How can a small helical protein hold on to a surface that mixes greasy side chains with charged and polar ones? It has to cover the former without leaving the latter short of partners. That is the problem posed by this site on an Acetivibrio protein of the haloacid dehalogenase superfamily, subfamily IA.

Target sequence: MDKKFEYIVFDLGGVMVELAAYEKMMEWMEHKITLEEFNKKWLLSNAVRSFESGKITPSEFANAIIEEFNLPVSEEEFIKGFMNFIKGFYDGMEDLLKKLSQNYTLACLSNTSELHWSKLCSEYDIESMIKHNFLSYKTGLNKPDKEAFLNVIRALGTEPDKILYFDDNQINVDAARQVGMEAYRVCGCEEVCRVLEELKII

Starting binder, 77 residues: MKKLSKKEQRRLFNFARDLVDFIPHIIKENKEKMSEDEIYEEGLEDWKEQASKYDDDVDEDEVEKQFKEVFDFFMSQ

In silico complex, binder last:
């Protein structure tokens, strides 16, 4: 039986890459709001959403967040803390990617920012392992919008059923399925491996 | 005072993130097919089902409260 998939496309955060909790932000705010209140304020922030869509620069983003959250830090201190949100690859992920690359073309599809991507490139060498990177700050296309997934299909030049997709957000998995990809909700390297074993890829 | 592990802190963030992604998506997909009230009711039902997949101890009243707050935010945009 022929190999079903030619491409494996990964989300970054929660799938390949560990993210720190926003502890530094909470420290800077002296825990004046709860974690739940912080998460909502952060995720609904126009500055955060604009930065992940590539609409503002790192300096504009940093200064907007410092103002919005009344943070007692300089632009440079904020940017350092924000980049340290990235903890690197989950244990086992680098070895897994090397194994998969022998038979599959690897890509990522991520709602991410210029700063986080730059850390992944400079400190974790992600571009040596993943050759096709579809990043919201570059494309202006955000998951779960259907166009973000259609852009991947178009750029890879393939039938969608040749793409295996992994994401930790169910709405993104559903959106990938709606455009014809085979998709699974996974968190971390262990769950990726479980699905790959069930599919007899590894 | 309860101390949340880093893993639990990440789960809380991911839950909020997924909600903030979910709501504008269902509004965009359904605004020409359904009334605002219908989008809310169906969206909330779907979200409650998804929420149970993220956390063993889902407080449905809190889930509904958070859904309404985020929904109202995006409707006010």
């Amino acid at each position: 039986m022929d190999k079903k998939f030619e491409y494996i496309v990964f989300d970054l955060g929660g799938v390949m890459v560990e993210l720190a909790a926003y502890e530094k932000m909470m420290e800077w705010m002296e825990h004046k709001i709860t974690l739940e209140e912080f998460n909502k304020k952060w995720l609904l922030s126009n500055a955060v959403r604009s930065f992940e869509s590539g609409k503002i620069t790192p300096s504009e983003f940093a200064n907007a967040i410092i103002e919005e959250f009344n943070l007692p830090v300089s632009e440079e201190e904020f940017i350092k803390g924000f980049m340290n949100f990235i903890k690197g690859f989950y244990d086992g992920m680098e070895d897994l990617l090397k194994k998969l690359s022998q038979n599959y073309t690897l890509a990522c599809l991520s709602n991410t920012s210029e700063l986080h991507w730059s850390k992944l490139c400079s400190e974790y060498d992600i571009e040596s392992m993943i050759k096709h990177n579809f990043l919201s700050y570059k494309t202006g296309l955000n998951k779960p919008d259907k166009e973000a997934f259609l852009n991947v299909i178009r750029a890879l030049g393939t039938e969608p059923d040749k793409i295996l997709y992994f994401d930790d957000n169910q709405i993104n998995v559903d959106a990938a399925r709606q455009v014809g990809m085979e998709a699974y909700r996974v968190c971390g390297c262990e769950e990726v491996c479980r699905v790959l074993e069930e599919l007899k890829i590894i | 005072m309860k101390k949340l592990s880093k893993k639990e802190q990440r789960r809380l963030f991911n839950f909020a993130r997924d909600l903030v992604d979910f709501i504008p998506h269902i509004i965009k997909e359904n605004k020409e097919k359904m009334s605002e009230d219908e989008i809310y009711e169906e969206g909330l039902e779907d979200w409650k089902e998804q929420a149970s997949k993220y956390d063993d101890d889902v407080d449905e009243d809190e889930v509904e409260k958070q859904f309404k707050e985020v929904f109202d935010f995006f409707m006010s945009q």

Every structure and every effect on binding described here is computed rather than measured. Each variant is made from the baseline, the best design so far, and compared with it.

What happens on changing the binder's glutamate 69 to aspartate, in helix 3, where it forms a salt bridge with target Lys40?

Prediction: Affinity is about the same, and the baseline stays. The shorter acid still reaches Lys40. A separate bridge, from binder Lys6 to target Glu23, disappears at no evident cost.

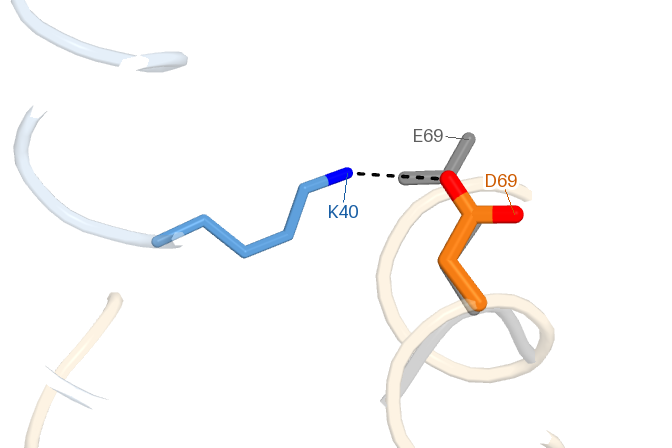
Glutamate 69 to aspartate beside Lys40, with the old side chain gray, the new one orange and target residues blue. Each close-up shows one of several predicted models, with close polar atoms joined by dashes; the text follows the consensus of the predictions, so the two can differ.

What about glutamine 9 to asparagine with arginine 10 to lysine? In helix 1, Gln9 rests against target Ala21 and Leu35, while Arg10 only grazes the target around Glu18 and Leu19.

Prediction: The variant scores below the baseline. Asn9 keeps Leu35 but loses Ala21, Lys10 remains peripheral, and the Lys6 bridge goes again. Shorter reach at position 9 may matter, though the replacements cannot be separated.

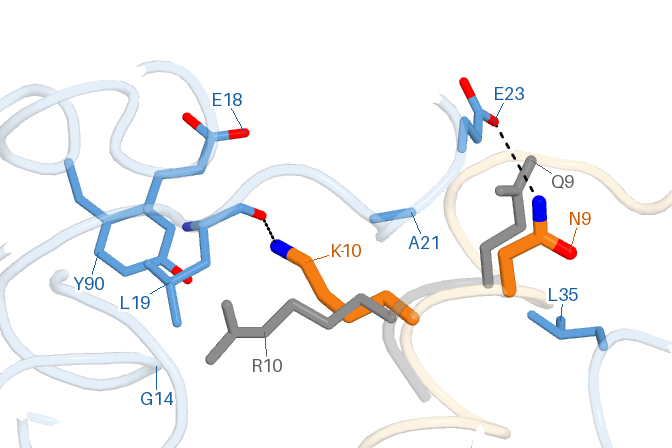
Glutamine 9 to asparagine and arginine 10 to lysine, near target Glu18, Leu19, Ala21 and Leu35.

How does that lightly engaged position respond to arginine 10 to asparagine alone?

Prediction: The variant scores level with the baseline, which stays. Asn10 merely brushes target Leu19. A positive charge seems unnecessary here, which casts more suspicion on the earlier Gln9 replacement.

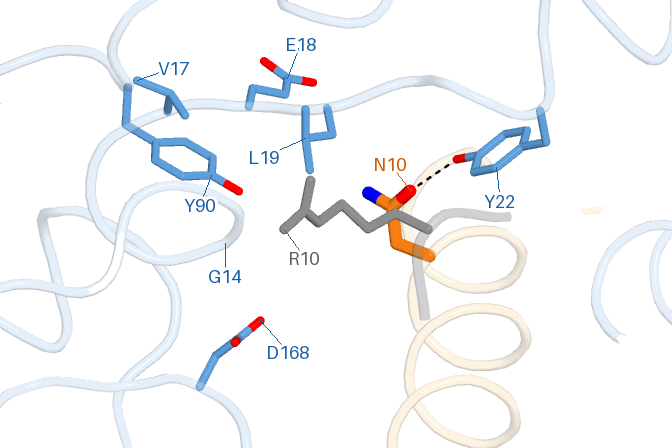
Arginine 10 to asparagine, near target Glu18, Leu19 and Tyr90.

What follows from alanine 16 to glycine with phenylalanine 73 to valine? Ala16 in helix 1 skims target Asn39 and Leu43, and Phe73 in helix 3 lies against target Leu44.

Prediction: Affinity is lower. Val73 still meets Leu44 and Gly16 only grazes Leu43, although binder Arg10 and Leu12 gain packing. Both replacements remove nonpolar bulk, and glycine tends to loosen helices, so either could be responsible.

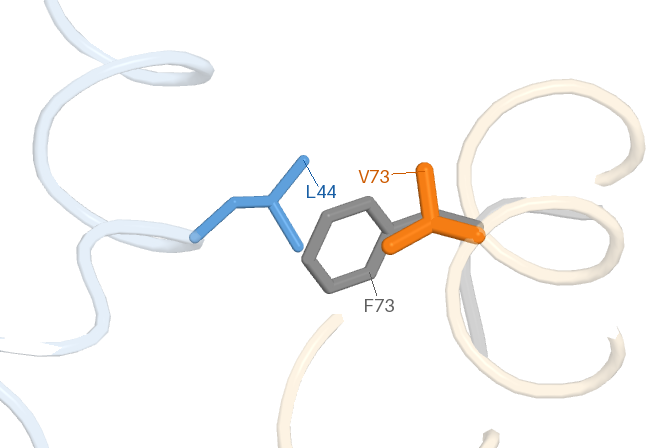
Phenylalanine 73 to valine, beside target Leu44.

Suppose the changes are arginine 17 to lysine and glutamate 69 to tryptophan? Arg17, in helix 1, lies along target Leu43 and pairs with Asp168; Glu69 pairs with target Lys40.

Prediction: This variant falls far below the baseline. Lys17 touches Leu43 and Asn169, and Trp69 leans on Lys40, but both salt bridges are gone, as is that of binder Lys6. Lysine may be unable to reproduce arginine's broad, forked contact with Asp168, though the bulky tryptophan could also contribute.

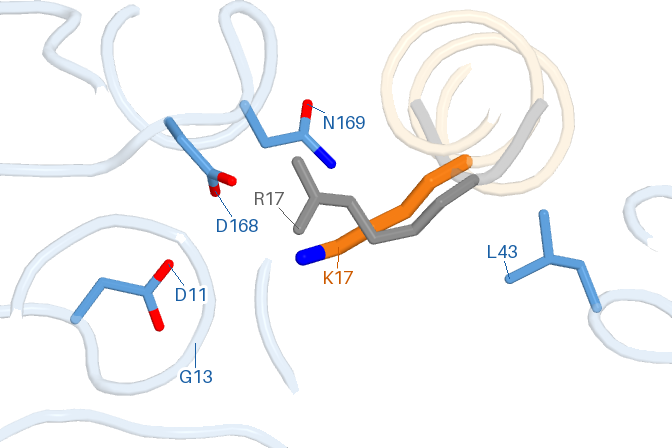
Arginine 17 to lysine, near target Leu43, Asp168 and Asn169.

What of leucine 12 to phenylalanine with valine 20 to isoleucine, both in helix 1? Leu12 brushes target Leu35, Glu36 and Asn39, while Val20 sits against target Leu43 and Leu44.

Prediction: Affinity drops below that of the baseline. Phe12 settles on Leu35, and Ile20 keeps both leucines. New hydrogen bonds form elsewhere, but binder Glu62 ends up near the like-charged target Glu36. Crowding or repulsion is possible; the contacts give no clear explanation.

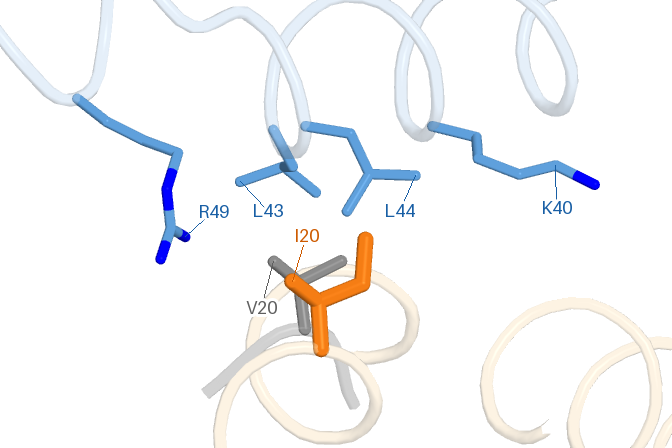
Valine 20 to isoleucine, near target Leu43 and Leu44.

How does helix 3 take glutamate 69 to alanine with phenylalanine 74 to leucine? Glu69 pairs with target Lys40, and Phe74 covers target Leu44 and Arg49.

Prediction: The pair scores below the baseline. Ala69 has no lasting contact, and Leu74 hardly reaches Leu44. Losing a polar partner, aromatic coverage or both could account for it.

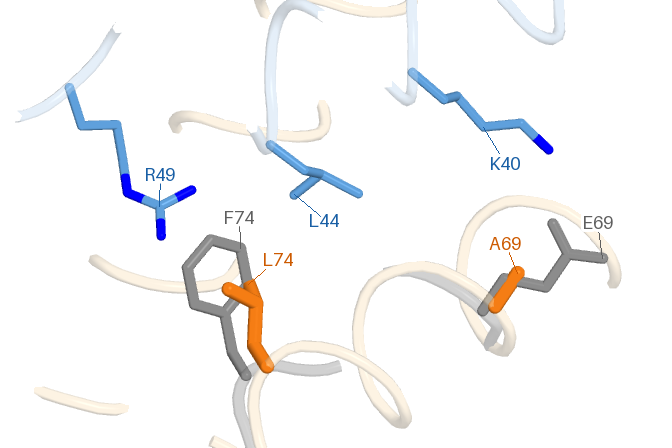
Glutamate 69 to alanine and phenylalanine 74 to leucine, near target Lys40, Leu44 and Arg49.

What does alanine 16 to methionine do, where the alanine only skims target Asn39 and Leu43?

Prediction: Affinity is higher, and this variant becomes the baseline. Met16 packs against Asn39, Lys40 and Leu43. Its long, flexible, nonpolar side chain probably fills space along the target helix that alanine leaves empty.

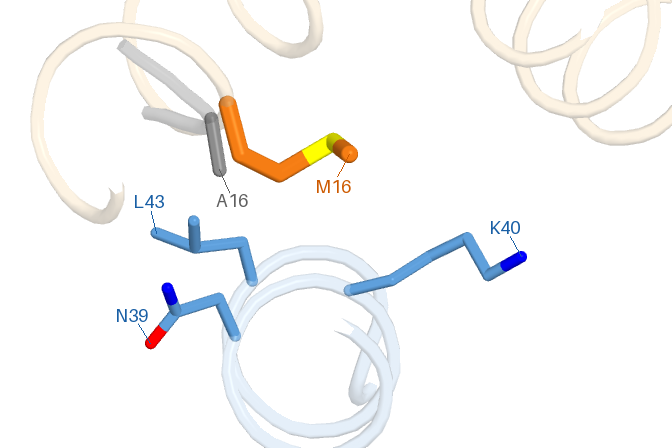
Alanine 16 to methionine, beside target Asn39, Lys40 and Leu43.

What comes of glutamine 9 to histidine with phenylalanine 13 to isoleucine? Gln9 now contacts target Tyr22 and Leu35. Phe13, also in helix 1, nestles among target Tyr22, Asn39, Trp42 and Leu43.

Prediction: Affinity is lower than for the Met16 baseline. His9 retains only Leu35. Ile13 touches Ala21, Tyr22 and Asn39, with a backbone hydrogen bond to the last, but misses Trp42 and Leu43. Binder Met16 also loses Asn39. A branched side chain may fill this pocket less well than a ring, though His9 could share the blame.

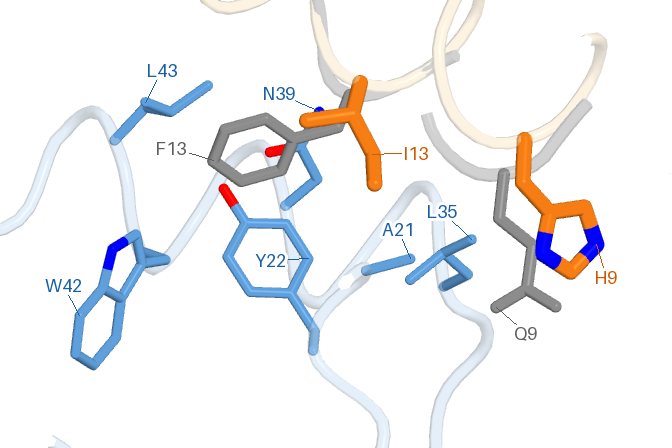
Glutamine 9 to histidine and phenylalanine 13 to isoleucine, near target Tyr22, Leu35, Trp42 and Leu43.

And phenylalanine 13 to glutamine with asparagine 14 to lysine? Phe13 occupies that same pocket, while its neighbour Asn14 just brushes target Asp168.

Prediction: The variant scores far below the baseline. Gln13 touches Ala21 and Tyr22 and hydrogen-bonds to the Ala20 backbone, and Lys14 bonds to the Asp168 backbone. These polar gains probably cannot make up for leaving target Trp42 and Leu43 without the ring.

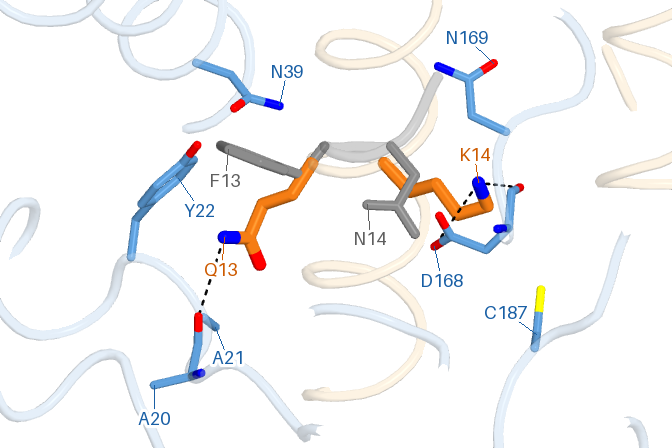
Phenylalanine 13 to glutamine and asparagine 14 to lysine, near target Ala20, Tyr22 and Asp168.

What is the effect of leucine 12 to alanine, given the leucine's faint contact with target Leu35, Glu36 and Asn39?

Prediction: Affinity is essentially unchanged, and the baseline stays. Ala12 just grazes Asn39. This edge position apparently needs little bulk.

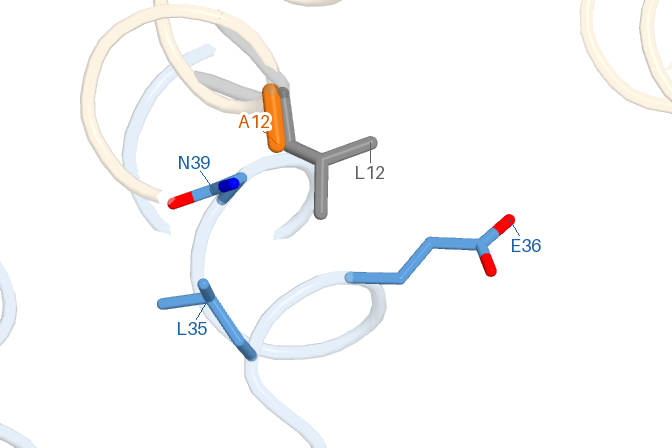
Leucine 12 to alanine, near target Leu35, Glu36 and Asn39.

What about glutamate 29 to glutamine, at a helix 1 position with no consistent target contact?

Prediction: It scores alongside the baseline and is not kept. Gln29 makes only glancing contact with target Gln178, so the charge here seems to matter little.

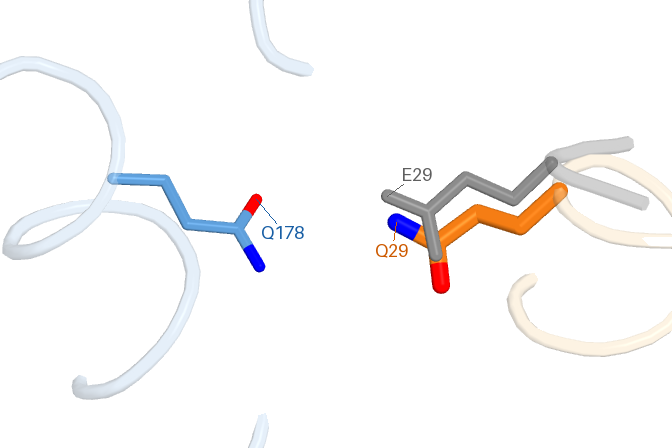
Glutamate 29 to glutamine, near target Gln178.

How does the binder respond to glutamate 29 to tyrosine with phenylalanine 73 to methionine? Glu29 stands clear of the target, and Phe73 rests on target Leu44.

Prediction: Affinity is much lower. Tyr29 finds no partner and Met73 still meets Leu44, so the contacts do not explain the size of the drop. Loss of the rigid ring at 73 is one possibility.

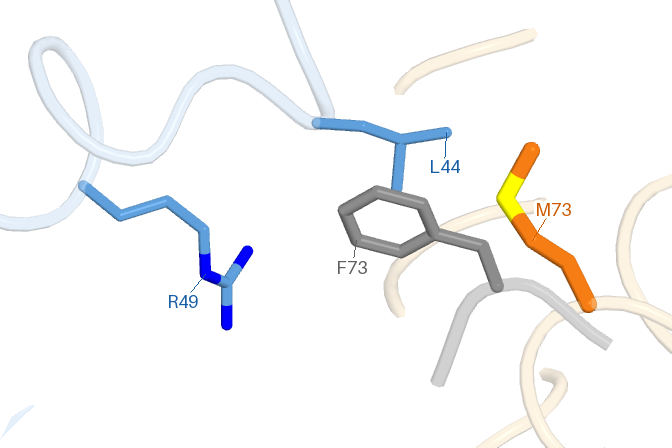
Phenylalanine 73 to methionine, near target Leu44 and Arg49.

What happens with lysine 6 to serine and proline 24 to glutamate, both in helix 1? In this baseline Lys6 only brushes target Tyr22 and Glu23, and Pro24 has no stable contact.

Prediction: The variant scores above the baseline and replaces it. Glu24 forms a salt bridge with target Arg49, while Ser6 stays marginal. Binder Gln9 gains a hydrogen bond to target Glu23; binder Arg10 trades its Glu18 bridge for packing on Leu19, and Val20 loses Leu43. The new charge pair and removal of a helix-straining proline are plausible causes, but neither replacement is tested alone.

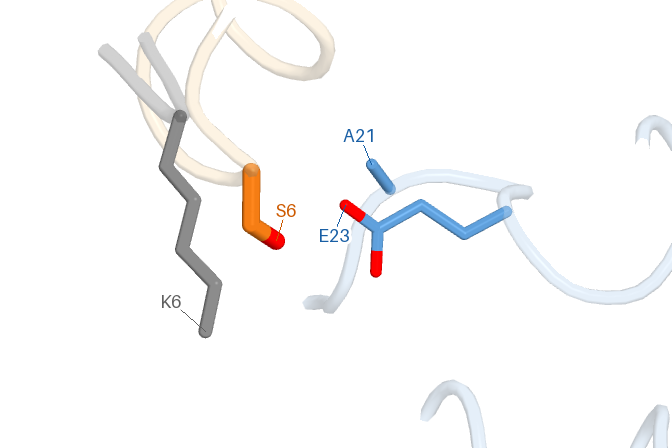
Lysine 6 to serine, near target Ala21 and Glu23.

What follows from lysine 28 to glutamate, where the helix 1 lysine pairs with target Asp145?

Prediction: Affinity holds about steady, and the baseline stays. Glu28 makes no lasting contact. The lost bridge is probably worth little, as is common for pairs exposed to water.

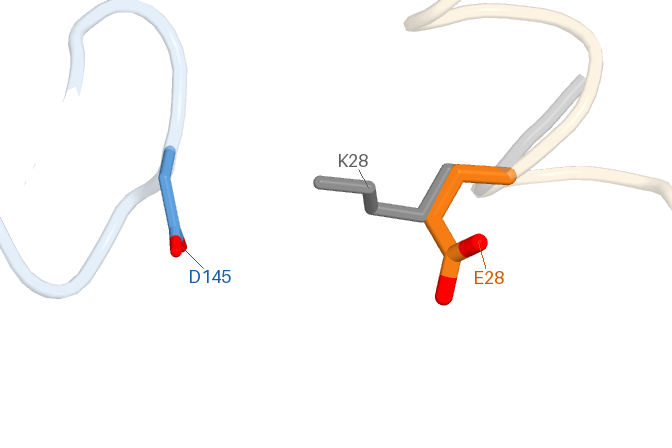
Lysine 28 to glutamate, near target Asp145.

And phenylalanine 73 to tyrosine, at the position resting on target Leu44?

Prediction: The two designs score about equally, so Phe73 stays. Tyr73 keeps the Leu44 contact, though binder Gln66 loses a hydrogen bond to target Glu36. Set beside the valine and methionine variants, this hints at a preference for an aromatic ring.

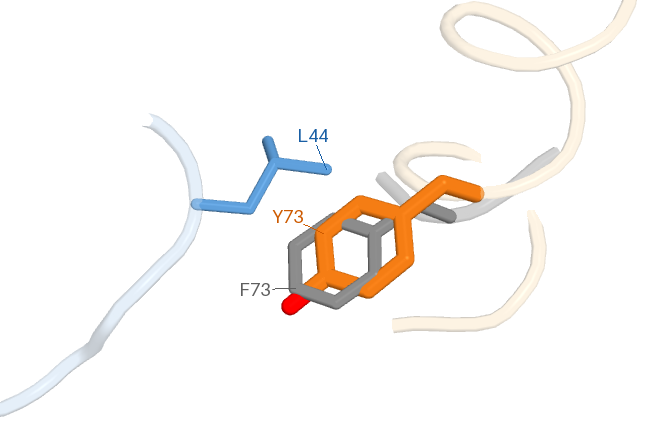
Phenylalanine 73 to tyrosine, beside target Leu44.

What results from phenylalanine 13 to glycine with aspartate 18 to serine? Phe13 fills the pocket by target Trp42, and Asp18 in helix 1 packs against and hydrogen-bonds to target Asn169.

Prediction: Affinity falls far below that of the baseline. Ser18 preserves the hydrogen bond but not the packing, Gly13 barely reaches Asn39 and Leu43, and binder Gln9 loses target Glu23. The emptied pocket is the likeliest cause, perhaps compounded by a floppier helix.

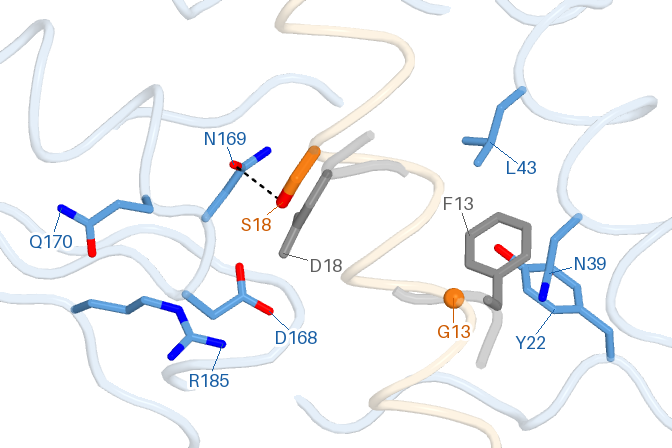
Phenylalanine 13 to glycine and aspartate 18 to serine, near target Tyr22, Asn39, Leu43 and Asn169.

What does glutamate 69 to glutamine do? The glutamate pairs with target Lys40 but now also lies close to the like-charged Glu36.

Prediction: Affinity is about the same, and the baseline stays. Gln69 hydrogen-bonds to Lys40. Relief from repulsion may offset the lost salt bridge, or a polar partner may simply be enough.

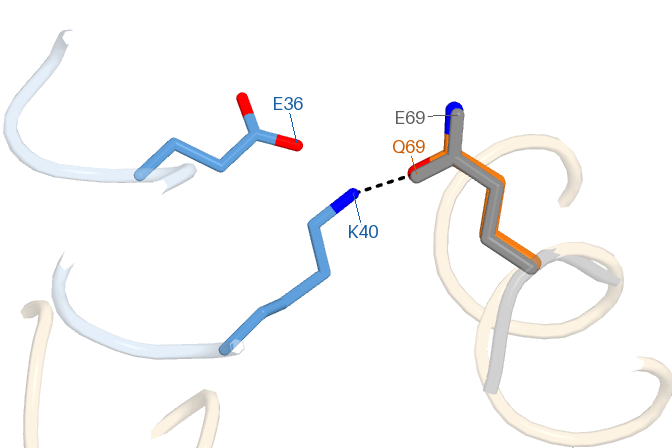
Glutamate 69 to glutamine, near target Glu36 and Lys40.

The best design overall carries lysine 6 to serine, alanine 16 to methionine and proline 24 to glutamate. Its predicted affinity is higher than that of the starting binder, and its interface is modelled with confidence.

Final sequence: MKKLSSKEQRRLFNFMRDLVDFIEHIIKENKEKMSEDEIYEEGLEDWKEQASKYDDDVDEDEVEKQFKEVFDFFMSQ

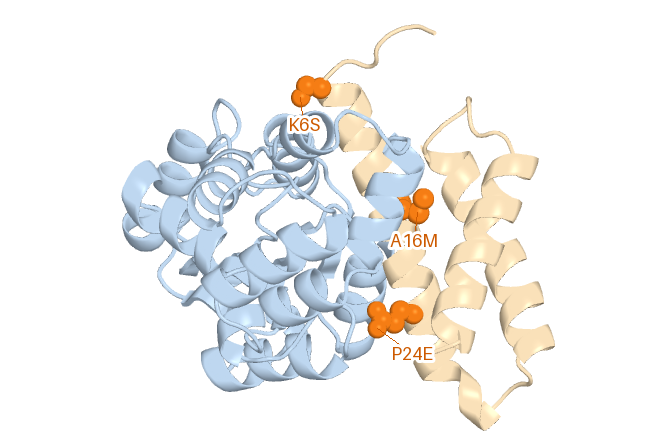
The final complex, with the target pale blue, the binder pale orange and the side chains that differ from the start as orange spheres.

For this target, the predictions favor a nonpolar core on binder helix 1. Phe13 sits among target Tyr22, Asn39, Trp42 and Leu43, Met16 reaches along Asn39, Lys40 and Leu43, and Val20 meets Leu44. Aromatic rings at 73 and 74 in helix 3 also cover target Leu44. Only the gain from Met16 is isolated; the other preferences rest largely on paired replacements.

Around that core, the predictions favor Arg17 facing target Asp168, Glu24 facing Arg49, Gln9 near Glu23 and Leu35, and an acid or amide at 69 facing Lys40. Binder Asp18 and Asp21 supply hydrogen bonds to target Asn169, although their separate worth is untested. Binder positions 10, 12, 28 and 29 each tolerate the single replacement tried. The changes to avoid are those that recur among variants with lower predicted affinity: removing the ring at 13, 73 or 74, and putting glycine into the contact face of helix 1.